Client: The target is the ribonuclease VapC from Gammaproteobacteria: MLDTNIVSYFFRKNETVLAKLNAISLENLCISSITAAELIYGAEKRKNAKLSEMVALFLASMEIYDWNYVVAQRYGKLRAELEKSGNVMGNLDLMIAAHALSQNCILVTNDNAFQMIQNLNIENWTLMK

The starting minibinder is: MRRYLSAEDLEAFRRYLRRRGRASSLERIIRRRGLRTLDELLDYLRRVIRSGPRARRRYARLAWDFALFLRERQ

In silico complex, binder last:
């Protein structure tokens, strides 16, 4: 499951992220509908026709999982646990983390904050290795 | 504005896919729909993808290659 920042690196012509994306079969890639919303917002905000078309084609090529009631239940439990531990994470990031856990997906991100989440499998495609 | 993806761009995209060995899907759509421009392909894919997950899976690779093609032409 790709986070919004990793998708942004693709659009910014990051060759390390592109190489990873090209090495993986498209059926093994997915995004949360939360990430789709952020990408659509970013395209609408810039009002750039080319960016909007690239975002539309990118989303068309991806398996998009809906953030639903089952994910909401996991999110609620996860957020309560993190707050008890005194840990803080942005709400959208935590929603994406709960989604990756619910789908048994590897979360692809460059944000080390996700490492605080137990049982979450993380890969950082901005690293050479 | 919307017409910046011309017939020349469609031909360039056909060559791009041939070099990668993945032109068959595009050639089928061009033949079946009579596409003349790359804008027409974009409009077709946007419409077809909303028809369901089976259509999305069928055209996912083509949509991906199209996004890469546009990205590389920046």
């Amino acid at each position: 499951m790709l986070d919004t920042n990793i998708v942004s690196y693709f659009f910014r012509k990051n060759e390390t992220v592109l190489a990873k994306l090209n090495a993986i079969s498209l059926e093994n890639l997915c995004i949360s509908s939360i990430t789709a919303a952020e990408l659509i917002y970013g395209a609408e905000k810039r009002k750039n026709a080319k960016l909007s078309e690239m975002v539309a084609l990118f989303l068309a090529s991806m398996e998009i999982y809906d953030w639903n009631y089952v994910v909401a239940q996991r999110y609620g439990k996860l957020r309560a646990e993190l707050e008890k531990s005194g840990n803080v994470m942005g709400n959208l990031d935590l929603m994406i983390a709960a989604h990756a856990l619910s789908q048994n997906c590897i979360l692809v991100t460059n944000d080390n904050a996700f490492q605080m989440i137990q049982n979450l499998n993380i890969e950082n495609w901005t690293l050479m290795k | 504005m919307r017409r910046y993806l011309s017939a020349e761009d469609l031909e360039a995209f056909r060559r791009y896919l041939r070099r990668r060995g993945r032109a068959s899907s595009l050639e089928r759509i061009i033949r079946r729909r009579g596409l003349r421009t790359l804008d027409e392909l974009l409009d077709y894919l946007r419409r077809v993808i909303r028809s369901g997950p089976r259509a999305r899976r069928r055209y996912a690779r083509l949509a991906w290659d199209f996004a890469l093609f546009l990205r590389e032409r920046q």

Consultant: Every structure and change in binding described here is predicted, not measured.

Client: The first round is R56L+W64Q. Binder R56 touches target A60 and forms a salt bridge with E63, while binder W64 lies against target F10, L21, L26, F58, S61 and M62. How does the variant stack up against the start?

Consultant: Behind it in predicted binding, so the start remains our reference, the best design so far. No reliable bound arrangement emerges. Losing a large ring from a mostly hydrophobic patch is a plausible cause, but either mutation could contribute.

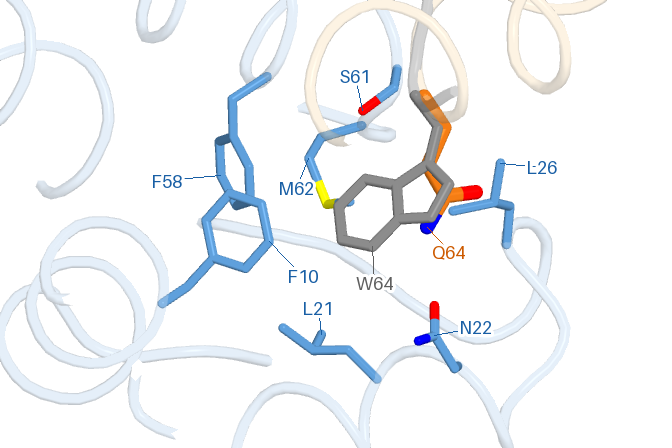
W64Q overlaid on the starting pose near target F10, L26 and F58, with the old side chain gray, the new one orange and target residues blue. These views use one predicted model apiece and draw its polar contacts as dashes; the discussion ignores those that don't recur across predictions.

Client: What's the likely effect of E11R+A67L? Binder E11, in helix 1, has no steady target contact; A67, in helix 4, touches target L57.

Consultant: Likely a gain in binding, and this becomes the reference. Binder R11 makes no lasting contact either, but L67 reaches target F10, M54, L57 and F58. Leucine probably fills hydrophobic space that alanine leaves empty, though the pair doesn't isolate its effect.

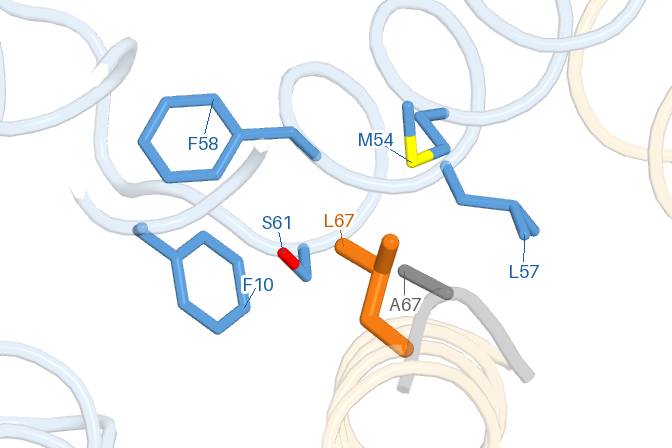
A67L among target F10, M54, L57, F58 and S61.

Client: Binder R56, in helix 4, now hydrogen-bonds to the backbone of target L59 and M62. Might R56D bind more poorly?

Consultant: Yes, poorer binding is expected. D56 has no steady partner, and the binder shifts. Aspartate is short and cannot donate hydrogen bonds as arginine does, which may explain it.

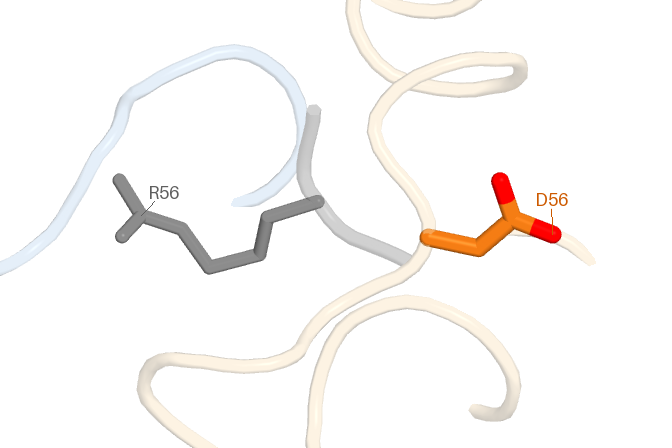
R56D, with the old binder overlaid on the new pose and no target residue near enough to draw.

Client: In binder helix 4, F66 touches target L57. R71 touches target F10, F11, L18 and the similarly charged K13, and hydrogen-bonds to F11's backbone. Predict the effect of F66L+R71M on complex formation.

Consultant: It is predicted to be strongly favored, and both mutations join the reference. L66 still meets target L57. M71 lies against target F10, F11, K13 and M54, with a backbone hydrogen bond to K13. Elsewhere, binder R46 gains a salt bridge to target E53. Methionine plausibly keeps the nonpolar contact while removing charge repulsion, but the credit belongs to the pair.

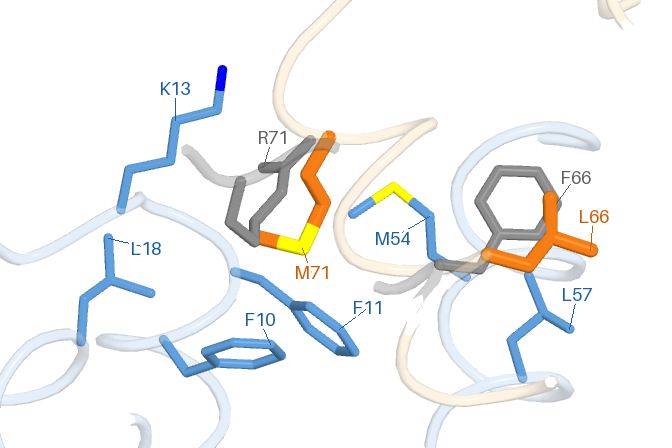
F66L and R71M beside target F10, F11, K13, M54 and L57.

Client: Binder R56 now rests against target A60. Does R56Y bind more tightly or more loosely than the reference?

Consultant: More loosely, by prediction, so R56 stays. Tyrosine finds no steady contact. As with aspartate, the cost may come from losing arginine's flexible reach or positive charge.

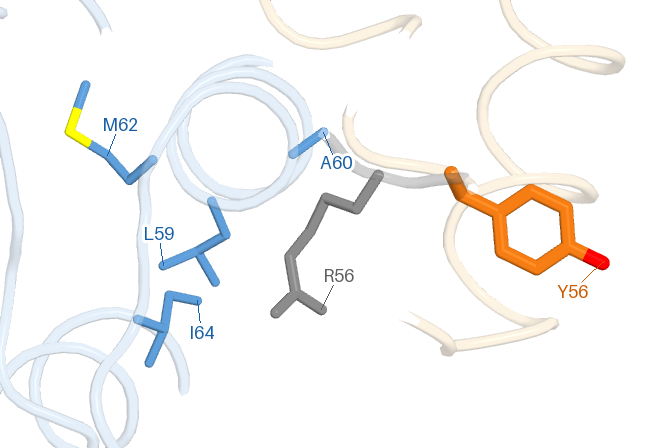
R56Y near target L59, A60, M62 and I64.

Client: How's binding affected by E40D+W64R? Binder E40, in helix 3, has no steady target partner, and W64 covers the patch around target F10, L26 and F58.

Consultant: Negatively, in the predictions. D40 remains unengaged. R64 hydrogen-bonds to the backbone of target L21 and touches L26 and S61, but loses F10, F58 and M62. New salt bridges elsewhere apparently cannot make up for the lost aromatic packing, though E40D may also matter.

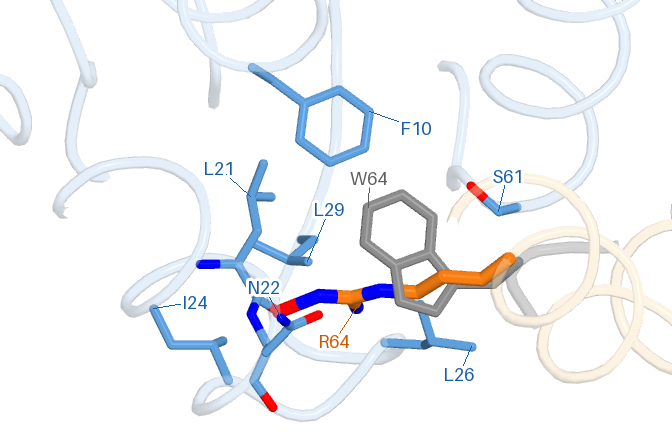
W64R near target F10, L21, L26 and S61.

Client: Binder L67 nestles among target F10, F11, M54, L57 and F58. How does L67V compare with the reference?

Consultant: Far behind it in predicted binding. Valine reaches only target F10 and L57. It is shorter than leucine and less suited to a helix, so it probably fills this pocket poorly.

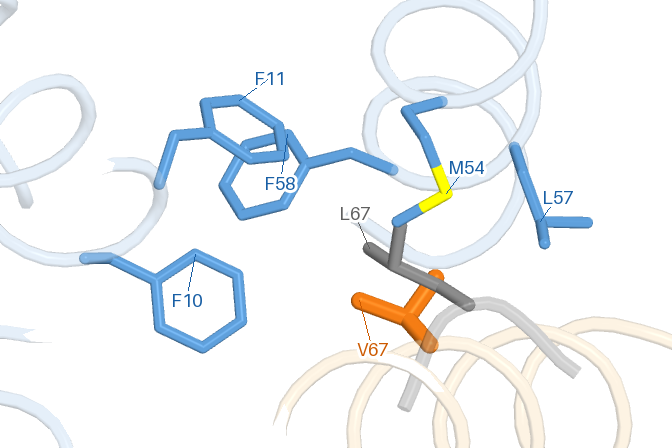
L67V among target F10, F11, M54, L57 and F58.

Client: What's the likely effect of I49A+L67F? Binder I49, in helix 3, touches target A60, and L67 occupies that same pocket.

Consultant: Likely a loss in binding. Both positions keep their partners, so their contacts don't explain it. Binder L42 does lose target L57, and M71 loses target F10. The ring may crowd its neighbors, or alanine may give too little support.

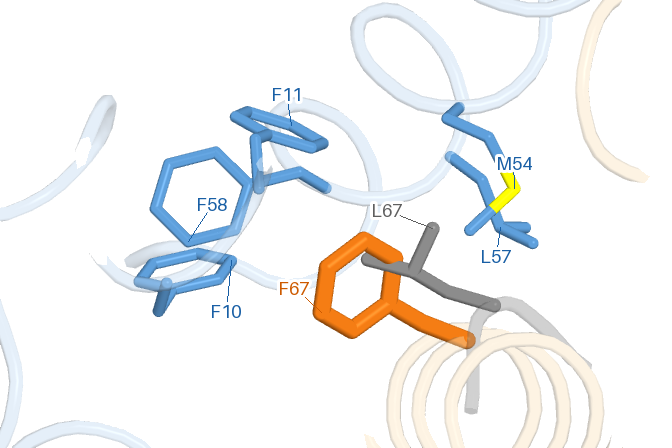
L67F among target F10, F11, M54, L57 and F58.

Client: Binder W64 still spans target F10, L21, L26, F58, S61 and M62. Might W64Y bind more poorly?

Consultant: No, similar binding is expected, and the reference keeps tryptophan. Tyrosine gives up target L21 and F58 but hydrogen-bonds to N22. An aromatic ring with an added polar contact seems a fair exchange.

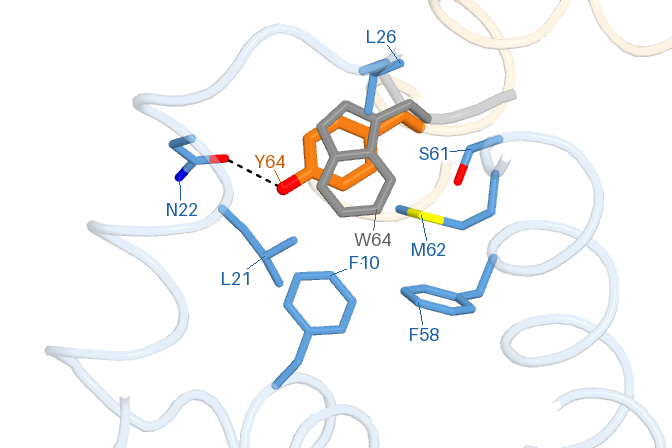
W64Y beside target F10, L21, N22, L26 and F58.

Client: Binder L70, in helix 4, only grazes target L57. Predict what L70V does to complex formation.

Consultant: It is predicted to be about unchanged, so L70 stays. Valine just brushes target K50, M54 and L57, suggesting a peripheral position. The salt bridge from binder R46 to target E53 disappears without evident cost.

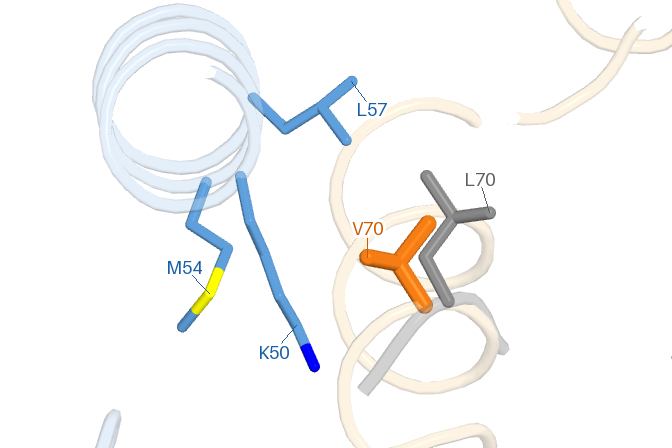
L70V near target K50, M54 and L57.

Client: Binder R2, in a loop, touches target A49; L42, in helix 3, touches target E53 and L57. Is binding tighter or looser with R2M+L42V?

Consultant: Looser, as modelled. M2 keeps target A49, but V42 no longer reaches target L57, and binder R46 loses its salt bridge. Shortening position 42 may weaken the hydrophobic packing, although removing R2's charge could count too.

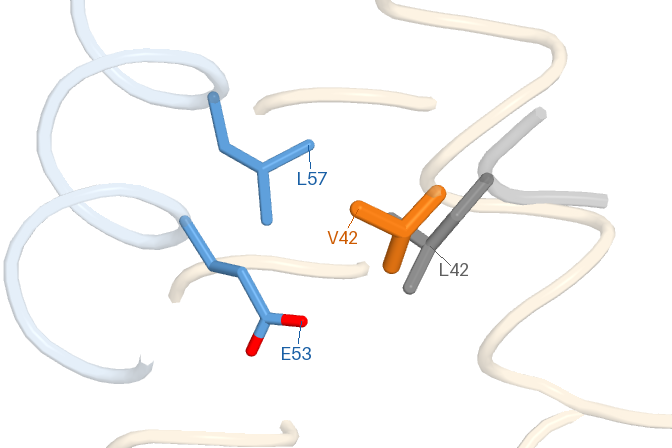
L42V beside target E53 and L57.

Client: How's binding affected by R2Y+M71F? Binder R2 meets target A49, and M71 meets target F10, F11, K13 and M54.

Consultant: Very negatively, according to the prediction. Y2 only skims target K50, while F71 keeps methionine's partners and backbone hydrogen bond. The contacts don't explain so large a drop; a rigid ring may fit less well than methionine, but neither mutation is isolated.

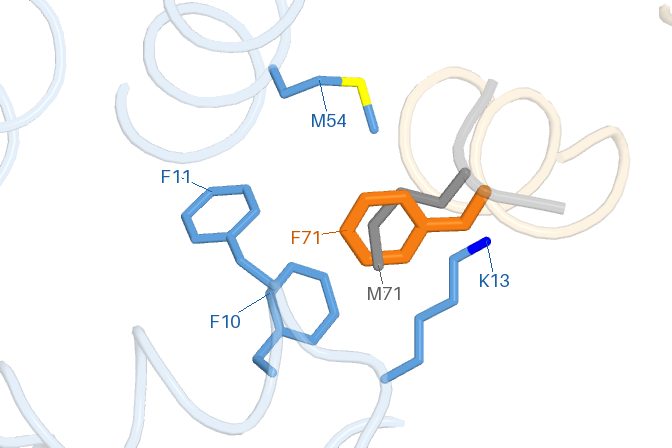
M71F against target F10, F11, K13 and M54.

Client: Binder L42 touches target E53 and L57, and L67 sits in the pocket around target F10 and F58. How does L42M+L67Y stack up?

Consultant: Far behind the reference in computed binding, with no dependable placement on the target. Burying tyrosine's bulk and hydroxyl in that oily pocket could be costly, though L42M can't be cleared.

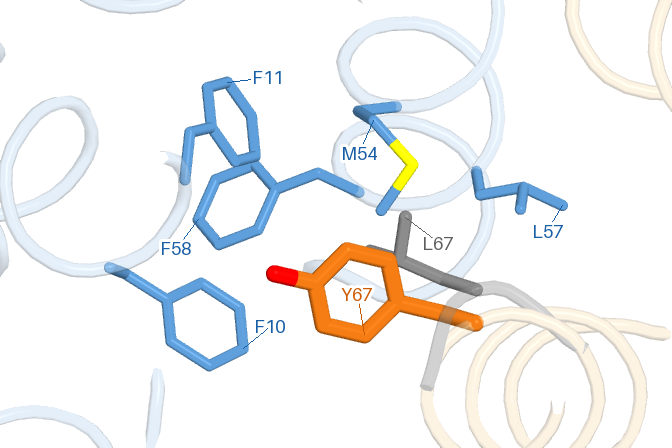
L67Y with target F10, F11, M54, L57 and F58.

Client: What's the likely effect of R56K+L67R? Binder R56 touches target A60, and L67 has the same pocket contacts.

Consultant: Likely a large loss in binding. The complex is too uncertain to assign contacts. Lysine preserves the charge at 56, so I suspect mainly the new charge facing the hydrophobic pocket.

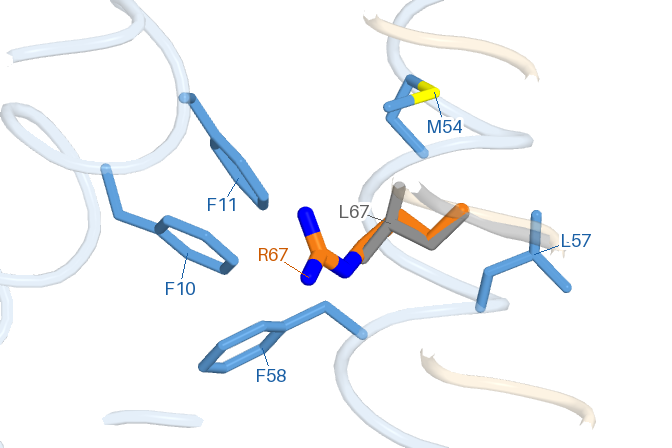
L67R with target F10, F11, M54, L57 and F58.

Client: With binder L67 in its pocket and L70 grazing target L57, might L67V+L70P bind more poorly?

Consultant: Yes, weaker binding is expected. The binder shifts, V67 retains all of leucine's partners, and P70 brushes target K13. Valine may touch the pocket without filling it, and proline tends to disrupt helices. Why the loss is milder than with L67V alone is unclear.

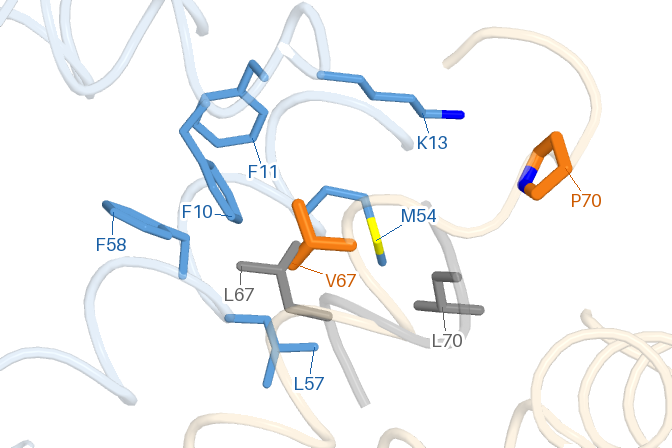
L67V and L70P near target F10, K13, M54, L57 and F58.

Client: Predict how R56H+L67Q affects complex formation, starting again from binder R56 on target A60 and L67 in the pocket.

Consultant: It is predicted to be strongly disfavored. H56 hydrogen-bonds to the backbone of target A60 and M62. Q67 bonds to the backbone of target F58 but packs against only F10 and L57. These polar contacts seem a poor substitute for buried leucine, though histidine may share the blame.

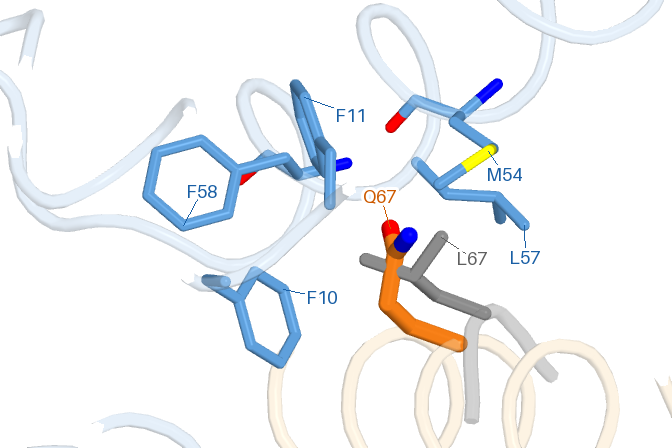
L67Q among target F10, F11, M54, L57 and F58.

Client: Binder L66 leans on target L57. Does L66I bind more tightly or more loosely?

Consultant: More tightly, by prediction, making it the new reference. I66 still touches target L57, and binder R2 gains a salt bridge to target E53. Isoleucine's branching may seat the binder better, but the local contacts reveal no clear cause.

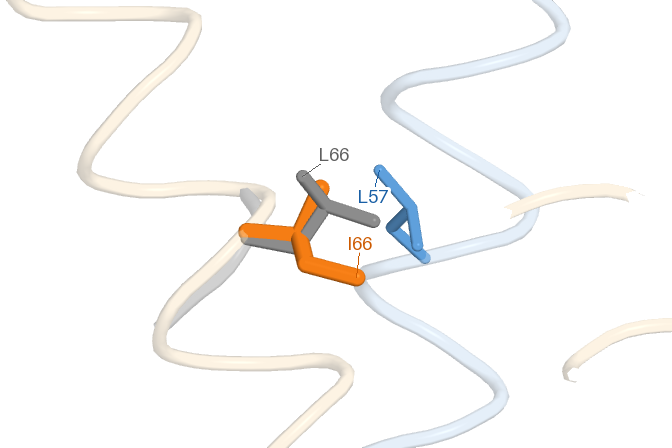
L66I beside target L57.

Client: How's binding affected by A60I+W64M? The binder's A60, in helix 4, touches target S61, and W64 covers its usual patch.

Consultant: Very negatively, as computed. I60 adds target L26, but M64 holds only target F10 and L26, and binder A63 loses target A60 and S61. Methionine probably cannot match a broad ring, and the bulkier isoleucine may lift the helix.

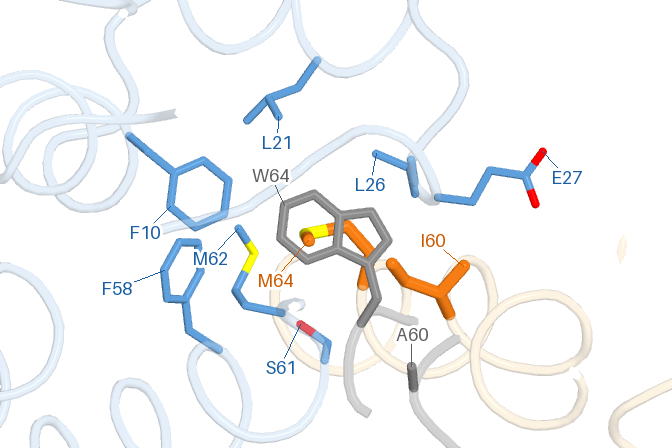
A60I and W64M near target F10, L21, L26, F58 and S61.

Client: Binder L42 now touches only target L57, and W64's contacts are unchanged. How does L42Y+W64Y compare with the reference?

Consultant: Behind it in predicted binding. Y42 touches target E53 and L57, while binder R46 loses its bridge to E53. Y64 hydrogen-bonds to target N22 but loses L21, F58 and M62. W64Y alone is about neutral on the earlier reference, which points to L42Y or the combination.

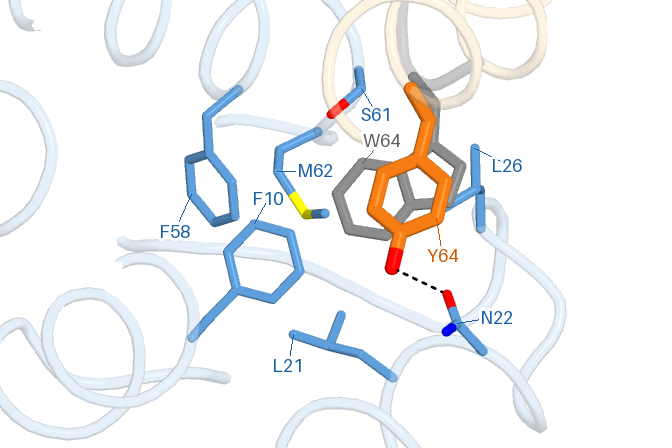
W64Y beside target F10, N22, L26, S61 and M62.

Client: Which design comes out best overall?

Consultant: The one carrying E11R+F66I+A67L+R71M, predicted to bind far better than the start, with a confidently modelled interface: MRRYLSAEDLRAFRRYLRRRGRASSLERIIRRRGLRTLDELLDYLRRVIRSGPRARRRYARLAWDILLFLMERQ

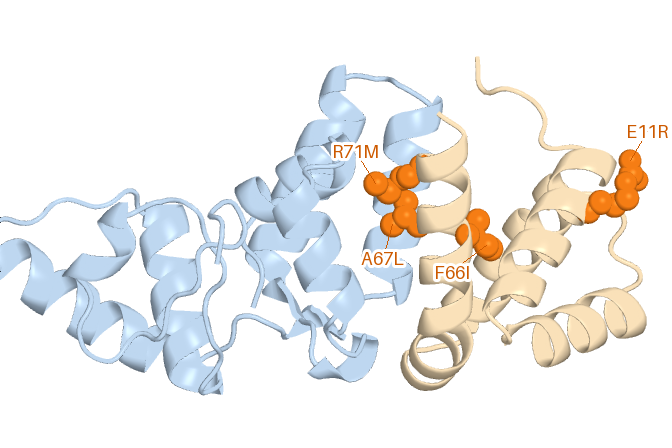
The whole final complex, with the target pale blue, the binder pale orange and side chains that differ from the start as orange spheres.

Client: What does this target want from a binder?

Consultant: The predictions favor a hydrophobic face on binder helix 4, built around positions 64, 67 and 71. At 67, leucine suits the pocket of target F10, F11, M54, L57 and F58; every variant with a smaller, aromatic, polar or charged replacement fares worse, though most carry a second mutation. Position 64 favors tryptophan or tyrosine over target F10, L26 and S61. At 71, flexible, uncharged methionine appears to suit the surface beside target F11 and K13.

Around that core, they favor binder I66 and L42 against target L57, and arginine at 56, although it has no steady contact in the final model. Binder R2 and R46 pair with target E53, and position 70 tolerates valine. They argue against trading the core's hydrophobic packing for hydrogen bonds or salt bridges and, more tentatively, against proline in helix 4 or positive charge beside target K13.